Q: The target is the outer membrane lipoprotein Blc from Citrobacter freundii: CSSPTPPKGVTVVNNFDAKRYLGTWYEIARFDHRFERGLDKVTATYSLRDDGGINVINKGYNPDREMWQKTEGKAYFTGDPSTAALKVSFFGPFYGGYNVIALDREYRHALVCGPDRDYLWILSRTPTISDEMKQQMLAIATREGFEVNKLIWVKQPGA

The starting design is a 65-residue minibinder: MSYEEKMAIVEEAMGEFNQQMLFGFYAPEDEELSEEEHEEEMAEVFSEYLYDEYGLDFAAVLAEQ

Structure prediction before any mutation:
């Protein structure tokens, strides 16, 4: 009955081209929650579904168990596909929110939030990002009202 | 607690579950699972989450219709 919506007052990317967003993204930083806690080398891979939605494949490394973990889900736009506001499910009919609130022109770096400011991720096409890009993403997140000091910086190859 | 109140909790919990799973994981073995087997495993993961975070037994709620 209800779909998730972006946090009040946050800027959501408006000229979004979903096909350019597909492929693999490295998780550079996160606000930590139950299903990511302790995981390294986290990636998300997005591809088109036949029904117009997006397949989601998350992968992460659990260093305590020395094994890779994977989860698959699906995402759909909540409105016009040029607005980067999506809903995502891994189980059942009640969705979480996925909002791209910053995205560079080349689709190489993204800032993603959930339906409230307790959920934030920094994503990159590469496992590391420059200090300049890091400071730019942190400045945007701060301006959008996120508590950036809570971010966990994810261990990635070459980092 | 009525069935309707329990289902309202399930709806809220499932939304939060999917939110926390956005870049998250449960730990199935790296084995080939049918779509049905995968759905059953996710139901178990959600059931554990619902109980841990909301104190509600998912199987019991479903049995009430």
């Amino acid at each position: 009955c209800s779909s998730p919506t972006p946090p009040k007052g946050v800027t959501v990317v408006n000229n979004f081209d979903a096909k350019r967003y597909l492929g693999t993204w490295y998780e550079i930083a996160r606000f930590d929650h139950r299903f990511e806690r302790g995981l390294d080398k986290v990636t998300a891979t997005y591809s088109l579904r036949d029904d117009g939605g997006i397949n989601v494949i998350n992968k992460g490394y659990n260093p305590d168990r020395e094994m890779w973990q994977k989860t698959e889900g699906k995402a759909y736009f909540t409105g016009d596909p040029s607005t980067a506001a999506l809903k995502v499910s891994f189980f059942g009919p009640f969705y979480g929110g996925y909002n791209v609130i910053a995205l560079d022109r080349e689709y190489r770096h993204a800032l993603v939030c959930g339906p409230d400011r307790d959920y934030l991720w920094i994503l990159s096409r590469t496992p590391t990002i420059s200090d300049e890009m890091k400071q730019q993403m942190l400045a945007i997140a701060t301006r959008e009202g996120f508590e950036v000091n809570k971010l966990i910086w994810v261990k990635q190859p070459g980092a | 607690m009525s069935y309707e109140e329990k289902m309202a909790i399930v709806e809220e919990a499932m939304g939060e579950f999917n939110q926390q799973m956005l870049f998250g994981f449960y730990a199935p073995e790296d084995e080939e699972l049918s779509e049905e087997e995968h759905e059953e495993e996710m139901a178990e993961v959600f059931s554990e989450y619902l109980y841990d975070e909301y104190g509600l037994d998912f199987a019991a709620v479903l049995a009430e219709q």

How does it sit?

A: All structures and outcomes here are computed predictions, plausible but untested by experiment. The binder's first helix and following loop place Leu22 and Phe23 against target Tyr98 and Trp121. Its first two helices meet target Phe35 and Phe91, while its Asp52 and Glu53 form salt bridges with target Arg34.

Q: What does Gly15→Ala + Phe25→Ala do to the binder?

A: The predicted effect is strongly positive, and this becomes the reference, the design that replacements build on and are compared with. Ala15, in the first helix, settles against target Phe94. In the loop, Ala25 gives up target Leu39, Val42, Asn58 and Gly60, but its backbone gains a hydrogen bond to target Gln69. Alanine may steady the helix or relieve crowding in the loop; this round cannot separate the two.

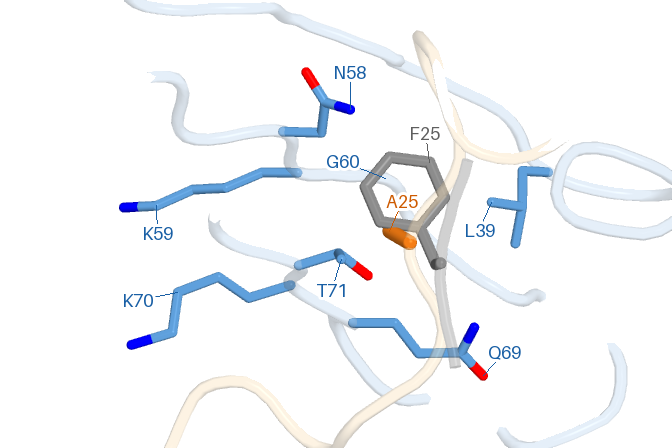
Phe25→Ala, with the old side chain gray, the new one orange, and target residues including Leu39, Lys59 and Gln69 blue. Only one of the repeated predictions is pictured each time, with dashes for its possible hydrogen bonds; the text goes by what most predictions agree on, which may be fewer bonds.

Q: And Met14→Arg + Gln19→His + Gly24→Asn + Ala43→Ile?

A: That is a far poorer predicted binder. In the first helix, Arg14 loses methionine's contact with target Phe91, Gly92 and Pro93, and His19 loses the hydrogen bond to the target's Gly97 backbone. A charge may suit that nonpolar patch badly. Asn24 adds contacts with target Phe35 and Thr71, without rescuing the set.

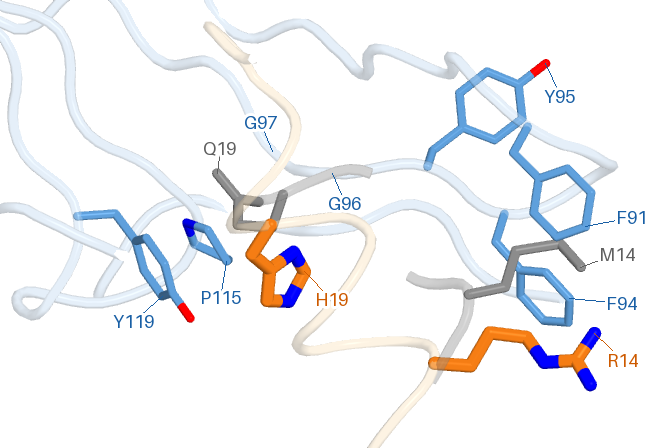
Gln19→His and Met14→Arg near target Phe91, Phe94, Gly97 and Tyr119.

Q: What about Gln20→Tyr + Met21→Val?

A: The pair is predicted to be very harmful. Both first-helix positions keep their partners, but hydrogen bonds disappear between binder Glu16 and target Tyr119, and between binder Ala25 and target Phe35. Bulky tyrosine or beta-branched valine may shift how the helix sits.

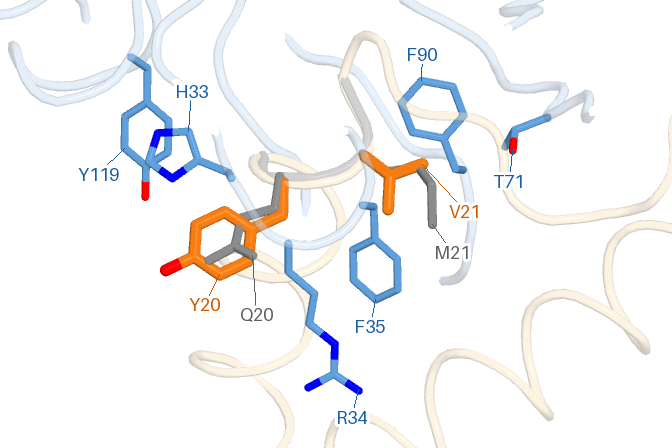
Met21→Val and Gln20→Tyr beside target His33, Phe35 and Phe90.

Q: How does Met21→Leu + Phe23→Thr + Met42→Val + Phe58→Ile fare?

A: It is far inferior by the score. Leu21 keeps methionine's partners, while Thr23 trades target Ala44, Tyr98 and Leu123 for hydrogen bonds to Glu27, Glu36 and Trp121. In the later helices, Val42 loses target Thr71 and Phe90, and Ile58 lets go of target Phe91. Reduced nonpolar contact is a plausible cause.

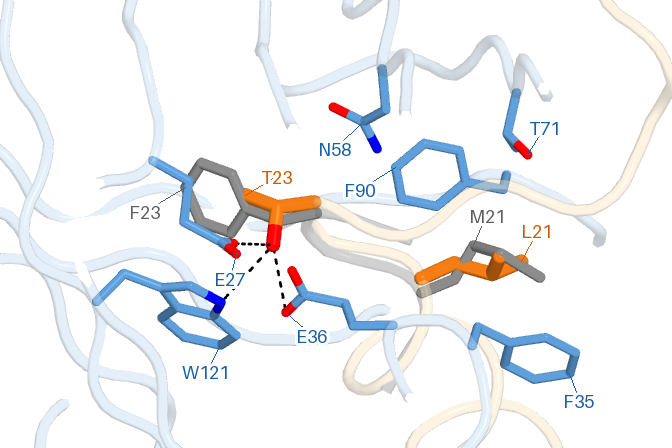
Phe23→Thr and Met21→Leu with target Glu27, Phe35, Glu36 and Trp121.

Q: What happens with Phe23→His + Tyr26→Gln?

A: This is predicted to be harmless, with no gain, so the reference stays. His23 still touches target Trp121 and Leu123 and hydrogen-bonds to Tyr46 and Trp121, suggesting that this pocket accepts a polar ring. In the binder's strand, Gln26 adds a backbone hydrogen bond with target Lys70.

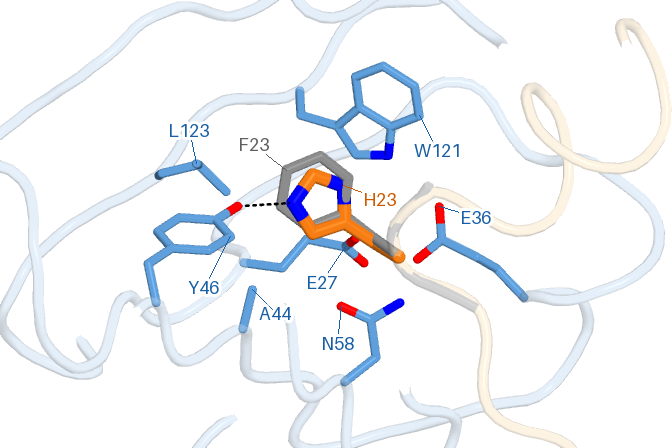
Phe23→His among target Tyr46, Trp121 and Leu123.

Q: And Tyr26→Gln + Ala27→Val + Glu41→Val + Phe58→Tyr?

A: It is a slightly better predicted binder and becomes the reference. Gln26 adds hydrogen bonds to the target backbone at Phe35 and Lys70, which may secure the strand. Val27 and Tyr58 preserve existing contacts, and Val41 has no lasting target partner. No single replacement can take the credit.

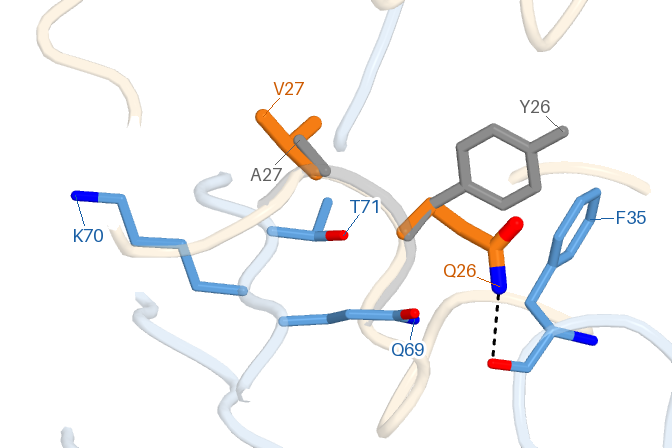
Tyr26→Gln and Ala27→Val alongside target Phe35, Lys70 and Thr71.

Q: What comes of Met14→Glu + Ala15→Met + Phe17→Ile + Leu22→Met?

A: The result is expected to be a weaker binder. All four lie in the first helix. Glu14 loses target Gly92 and Pro93, and hydrogen bonds to target Tyr119 and Ser89 vanish elsewhere. The other three retain their partners, so a charge at 14 is again a suspect.

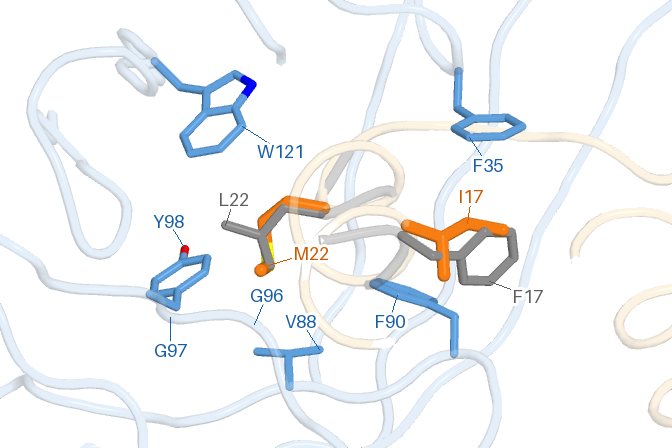
Leu22→Met and Phe17→Ile near target Phe35, Val88 and Trp121.

Q: How about Glu11→Phe + Phe23→Met + Glu39→Tyr + Met42→Leu?

A: The predicted effect is negative. Tyr39, in the second helix, gains a hydrogen bond to the target's Gly92 backbone, but Leu42 leaves target Phe91 and Met23 leaves target Tyr98. The binder's unchanged Met14 also loses target Phe91, Gly92 and Pro93, perhaps displaced by the new rings.

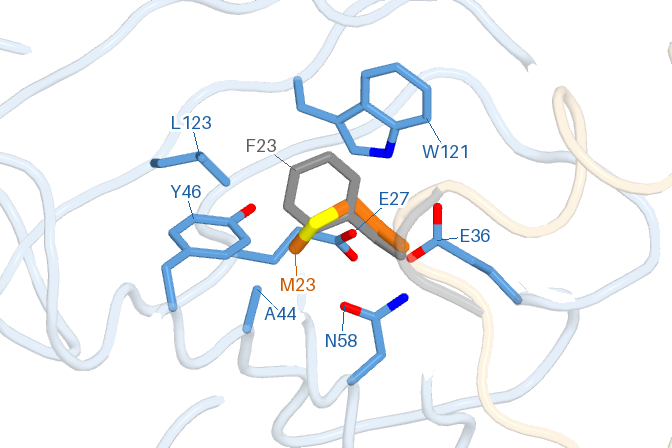
Phe23→Met among target Glu36, Ala44, Trp121 and Leu123.

Q: What does Gln19→Thr + Ala43→Lys do?

A: It is about level by the score, leaving the reference in place. The shorter Thr19 lies less closely against target Gly96 and Gly97, yet keeps the hydrogen bond to Gly97 and contact with Pro115 and Tyr119. Lys43 touches target Phe91, as alanine does.

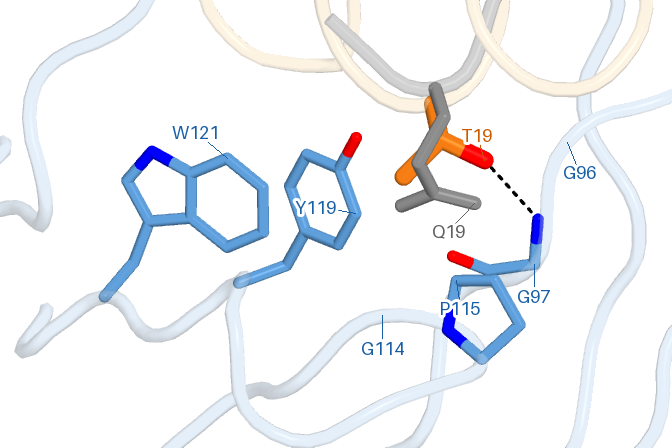
Gln19→Thr beside target Gly97, Pro115 and Tyr119.

Q: And Leu22→Met + Val27→Ser + His38→Tyr + Val45→Leu?

A: The predicted effect is neutral, and none is kept. Met22 retains leucine's partners, and Ser27 still pairs with target Lys70, a backbone bond needing no particular side chain. In the second helix, Tyr38 gains a hydrogen bond to the target's Glu72 backbone while Leu45 loses target Phe35. Gains and losses may cancel.

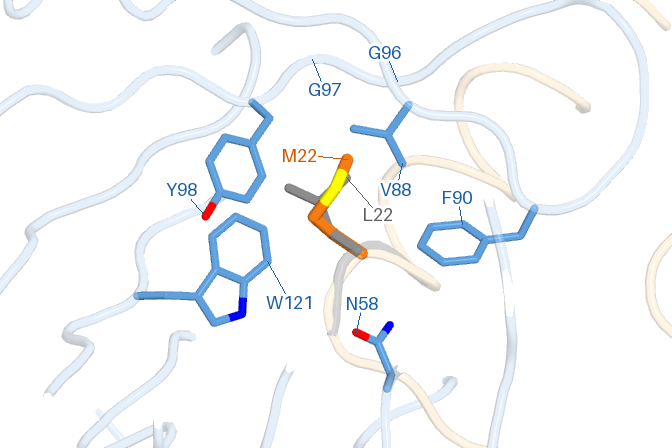
Leu22→Met with target Val88, Gly96, Tyr98 and Trp121.

Q: What about Tyr3→Leu + Gln19→Thr + Glu39→Asn + Ala43→Lys?

A: This set is slightly superior by the score and becomes the reference. Thr19 keeps its bond to target Gly97, and Asn39 and Lys43 rest on target Phe91. Since the replacements at 19 and 43 are neutral as a pair, adding Leu3 and Asn39 seems to tip the balance. The contacts do not show why; Leu3 has no stable target partner.

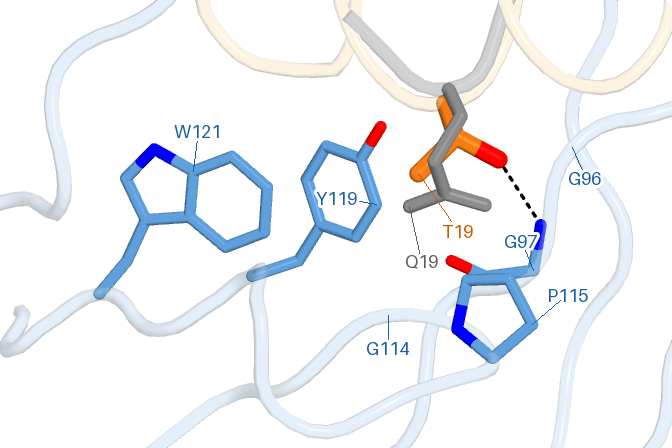
Gln19→Thr near target Gly96, Gly97 and Pro115.

Q: How does Gln20→Asn + Gln26→Tyr compare?

A: It is expected to bind about equally well, so the reference stands. Asn20 loses target His33 but hydrogen-bonds to target Tyr119. Tyr26 gives up glutamine's hydrogen bond to target Phe35 while keeping the strand's backbone bonds, which may matter more.

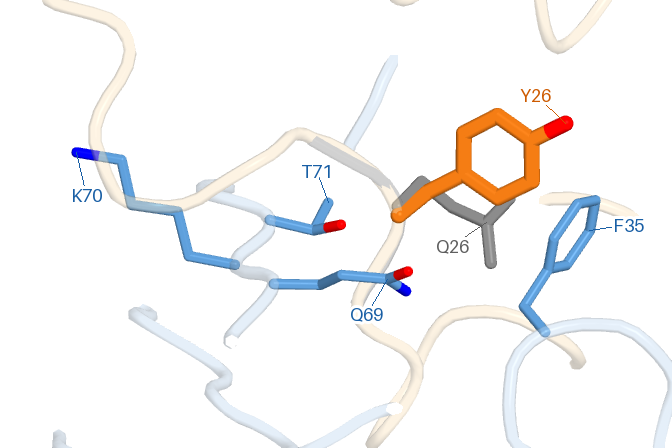
Gln26→Tyr alongside target Phe35, Lys70 and Thr71.

Q: And Ala15→Met + Phe23→Asn?

A: The pair is predicted to be harmless but no help, and is not carried forward. Met15 reaches target Pro4, Phe94 and Tyr95. Asn23 loses target Ala44, Tyr98 and Leu123, but stays against Trp121, touches Val42 and hydrogen-bonds to Glu27. The new contacts may offset the missing ring.

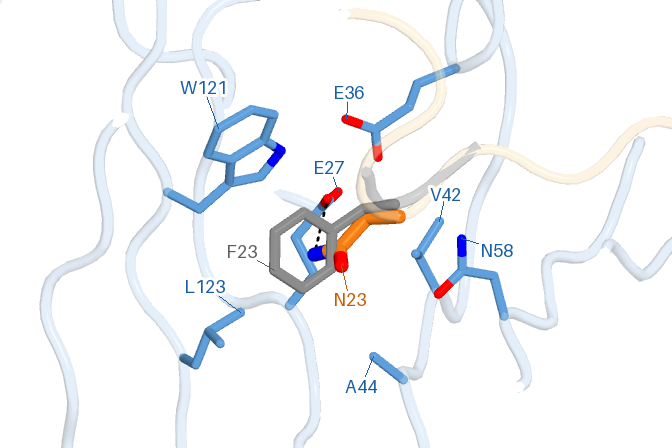
Phe23→Asn among target Glu27, Val42 and Trp121.

Q: What follows from Thr19→Gln + Phe23→His + Lys43→Ala + Val45→Leu?

A: It is a slightly poorer predicted binder. Positions 19 and 43 return to their starting residues and contacts, and His23 again hydrogen-bonds to target Tyr46 and Trp121. Leu45 loses target Phe35, and binder Leu22 loses its backbone bond to target Asn58. Each loss also occurs in a neutral round, so neither clearly explains the dip.

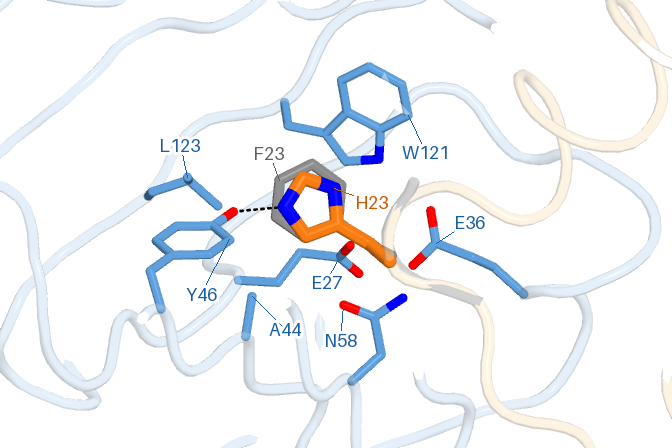
Phe23→His with target Tyr46, Asn58 and Trp121.

Q: What about Glu16→Trp + Gly24→Thr + Ala25→Asp + Met42→His?

A: The predicted effect is strongly negative. Trp16 removes a like-charge pairing with target Asp116, but also the hydrogen bond to target Tyr119, and His42 exchanges target Thr71 for Phe90. Thr24 presses on target Phe35 and Glu36. Asp25 makes new hydrogen bonds but loses its backbone pairing with target Phe35, and binder Leu22 loses its bond to target Asn58. Larger side chains may distort the loop.

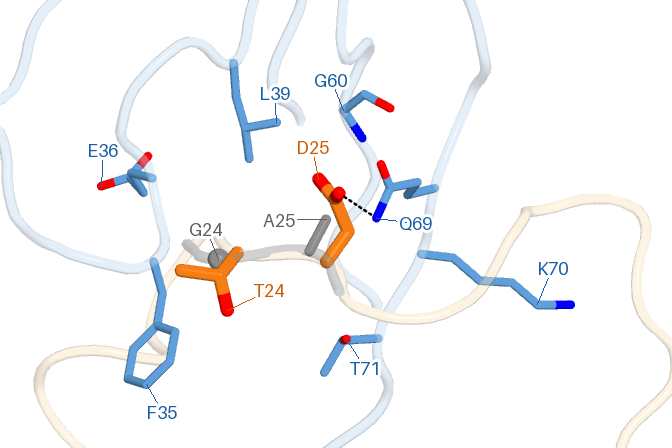
Ala25→Asp and Gly24→Thr near target Phe35, Gly60 and Gln69.

Q: Which design is best overall?

A: The reference from round eleven, expected to be a far stronger binder than the start. It carries Tyr3→Leu + Gly15→Ala + Gln19→Thr + Phe25→Ala + Tyr26→Gln + Ala27→Val + Glu39→Asn + Glu41→Val + Ala43→Lys + Phe58→Tyr.

Its sequence is: MSLEEKMAIVEEAMAEFNTQMLFGAQVPEDEELSEEEHNEVMKEVFSEYLYDEYGLDYAAVLAEQ

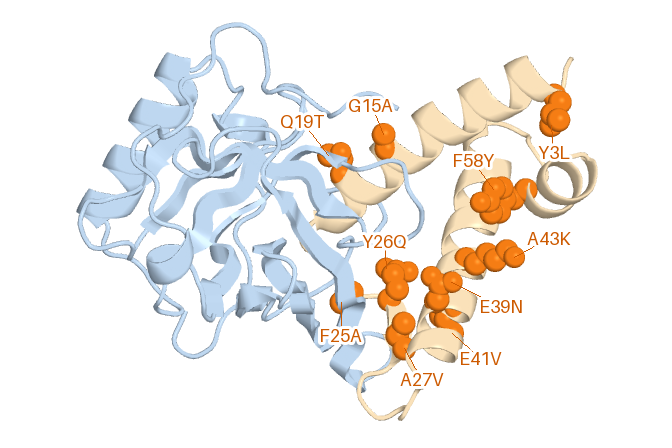
The final complex, with the target pale blue, the binder pale orange and side chains that differ from the start as orange spheres.

Q: What does this target want from a binder?

A: The predictions favor nonpolar cover for target Phe35, Phe90, Phe91 and Phe94, supplied by binder methionines at 14, 21 and 42 and aromatic rings at 17, 46, 49 and 58. Binder position 22 suits leucine or methionine against target Tyr98 and Trp121. Phenylalanine fits 23, though histidine and asparagine are tolerated in some combinations. Glutamine or threonine at 19 bonds to target Gly97, and acidic residues at 52 and 53, never varied, meet target Arg34.

They also favor small binder residues, glycine at 24 and alanine at 25, leading into a strand whose backbone pairs with target Lys70. Because the replacements come in groups, the cautions are inferences: avoid a charge at 14, bulk at 24 and 25, tyrosine at 20 together with valine at 21, and shrinking several nonpolar interface residues at once.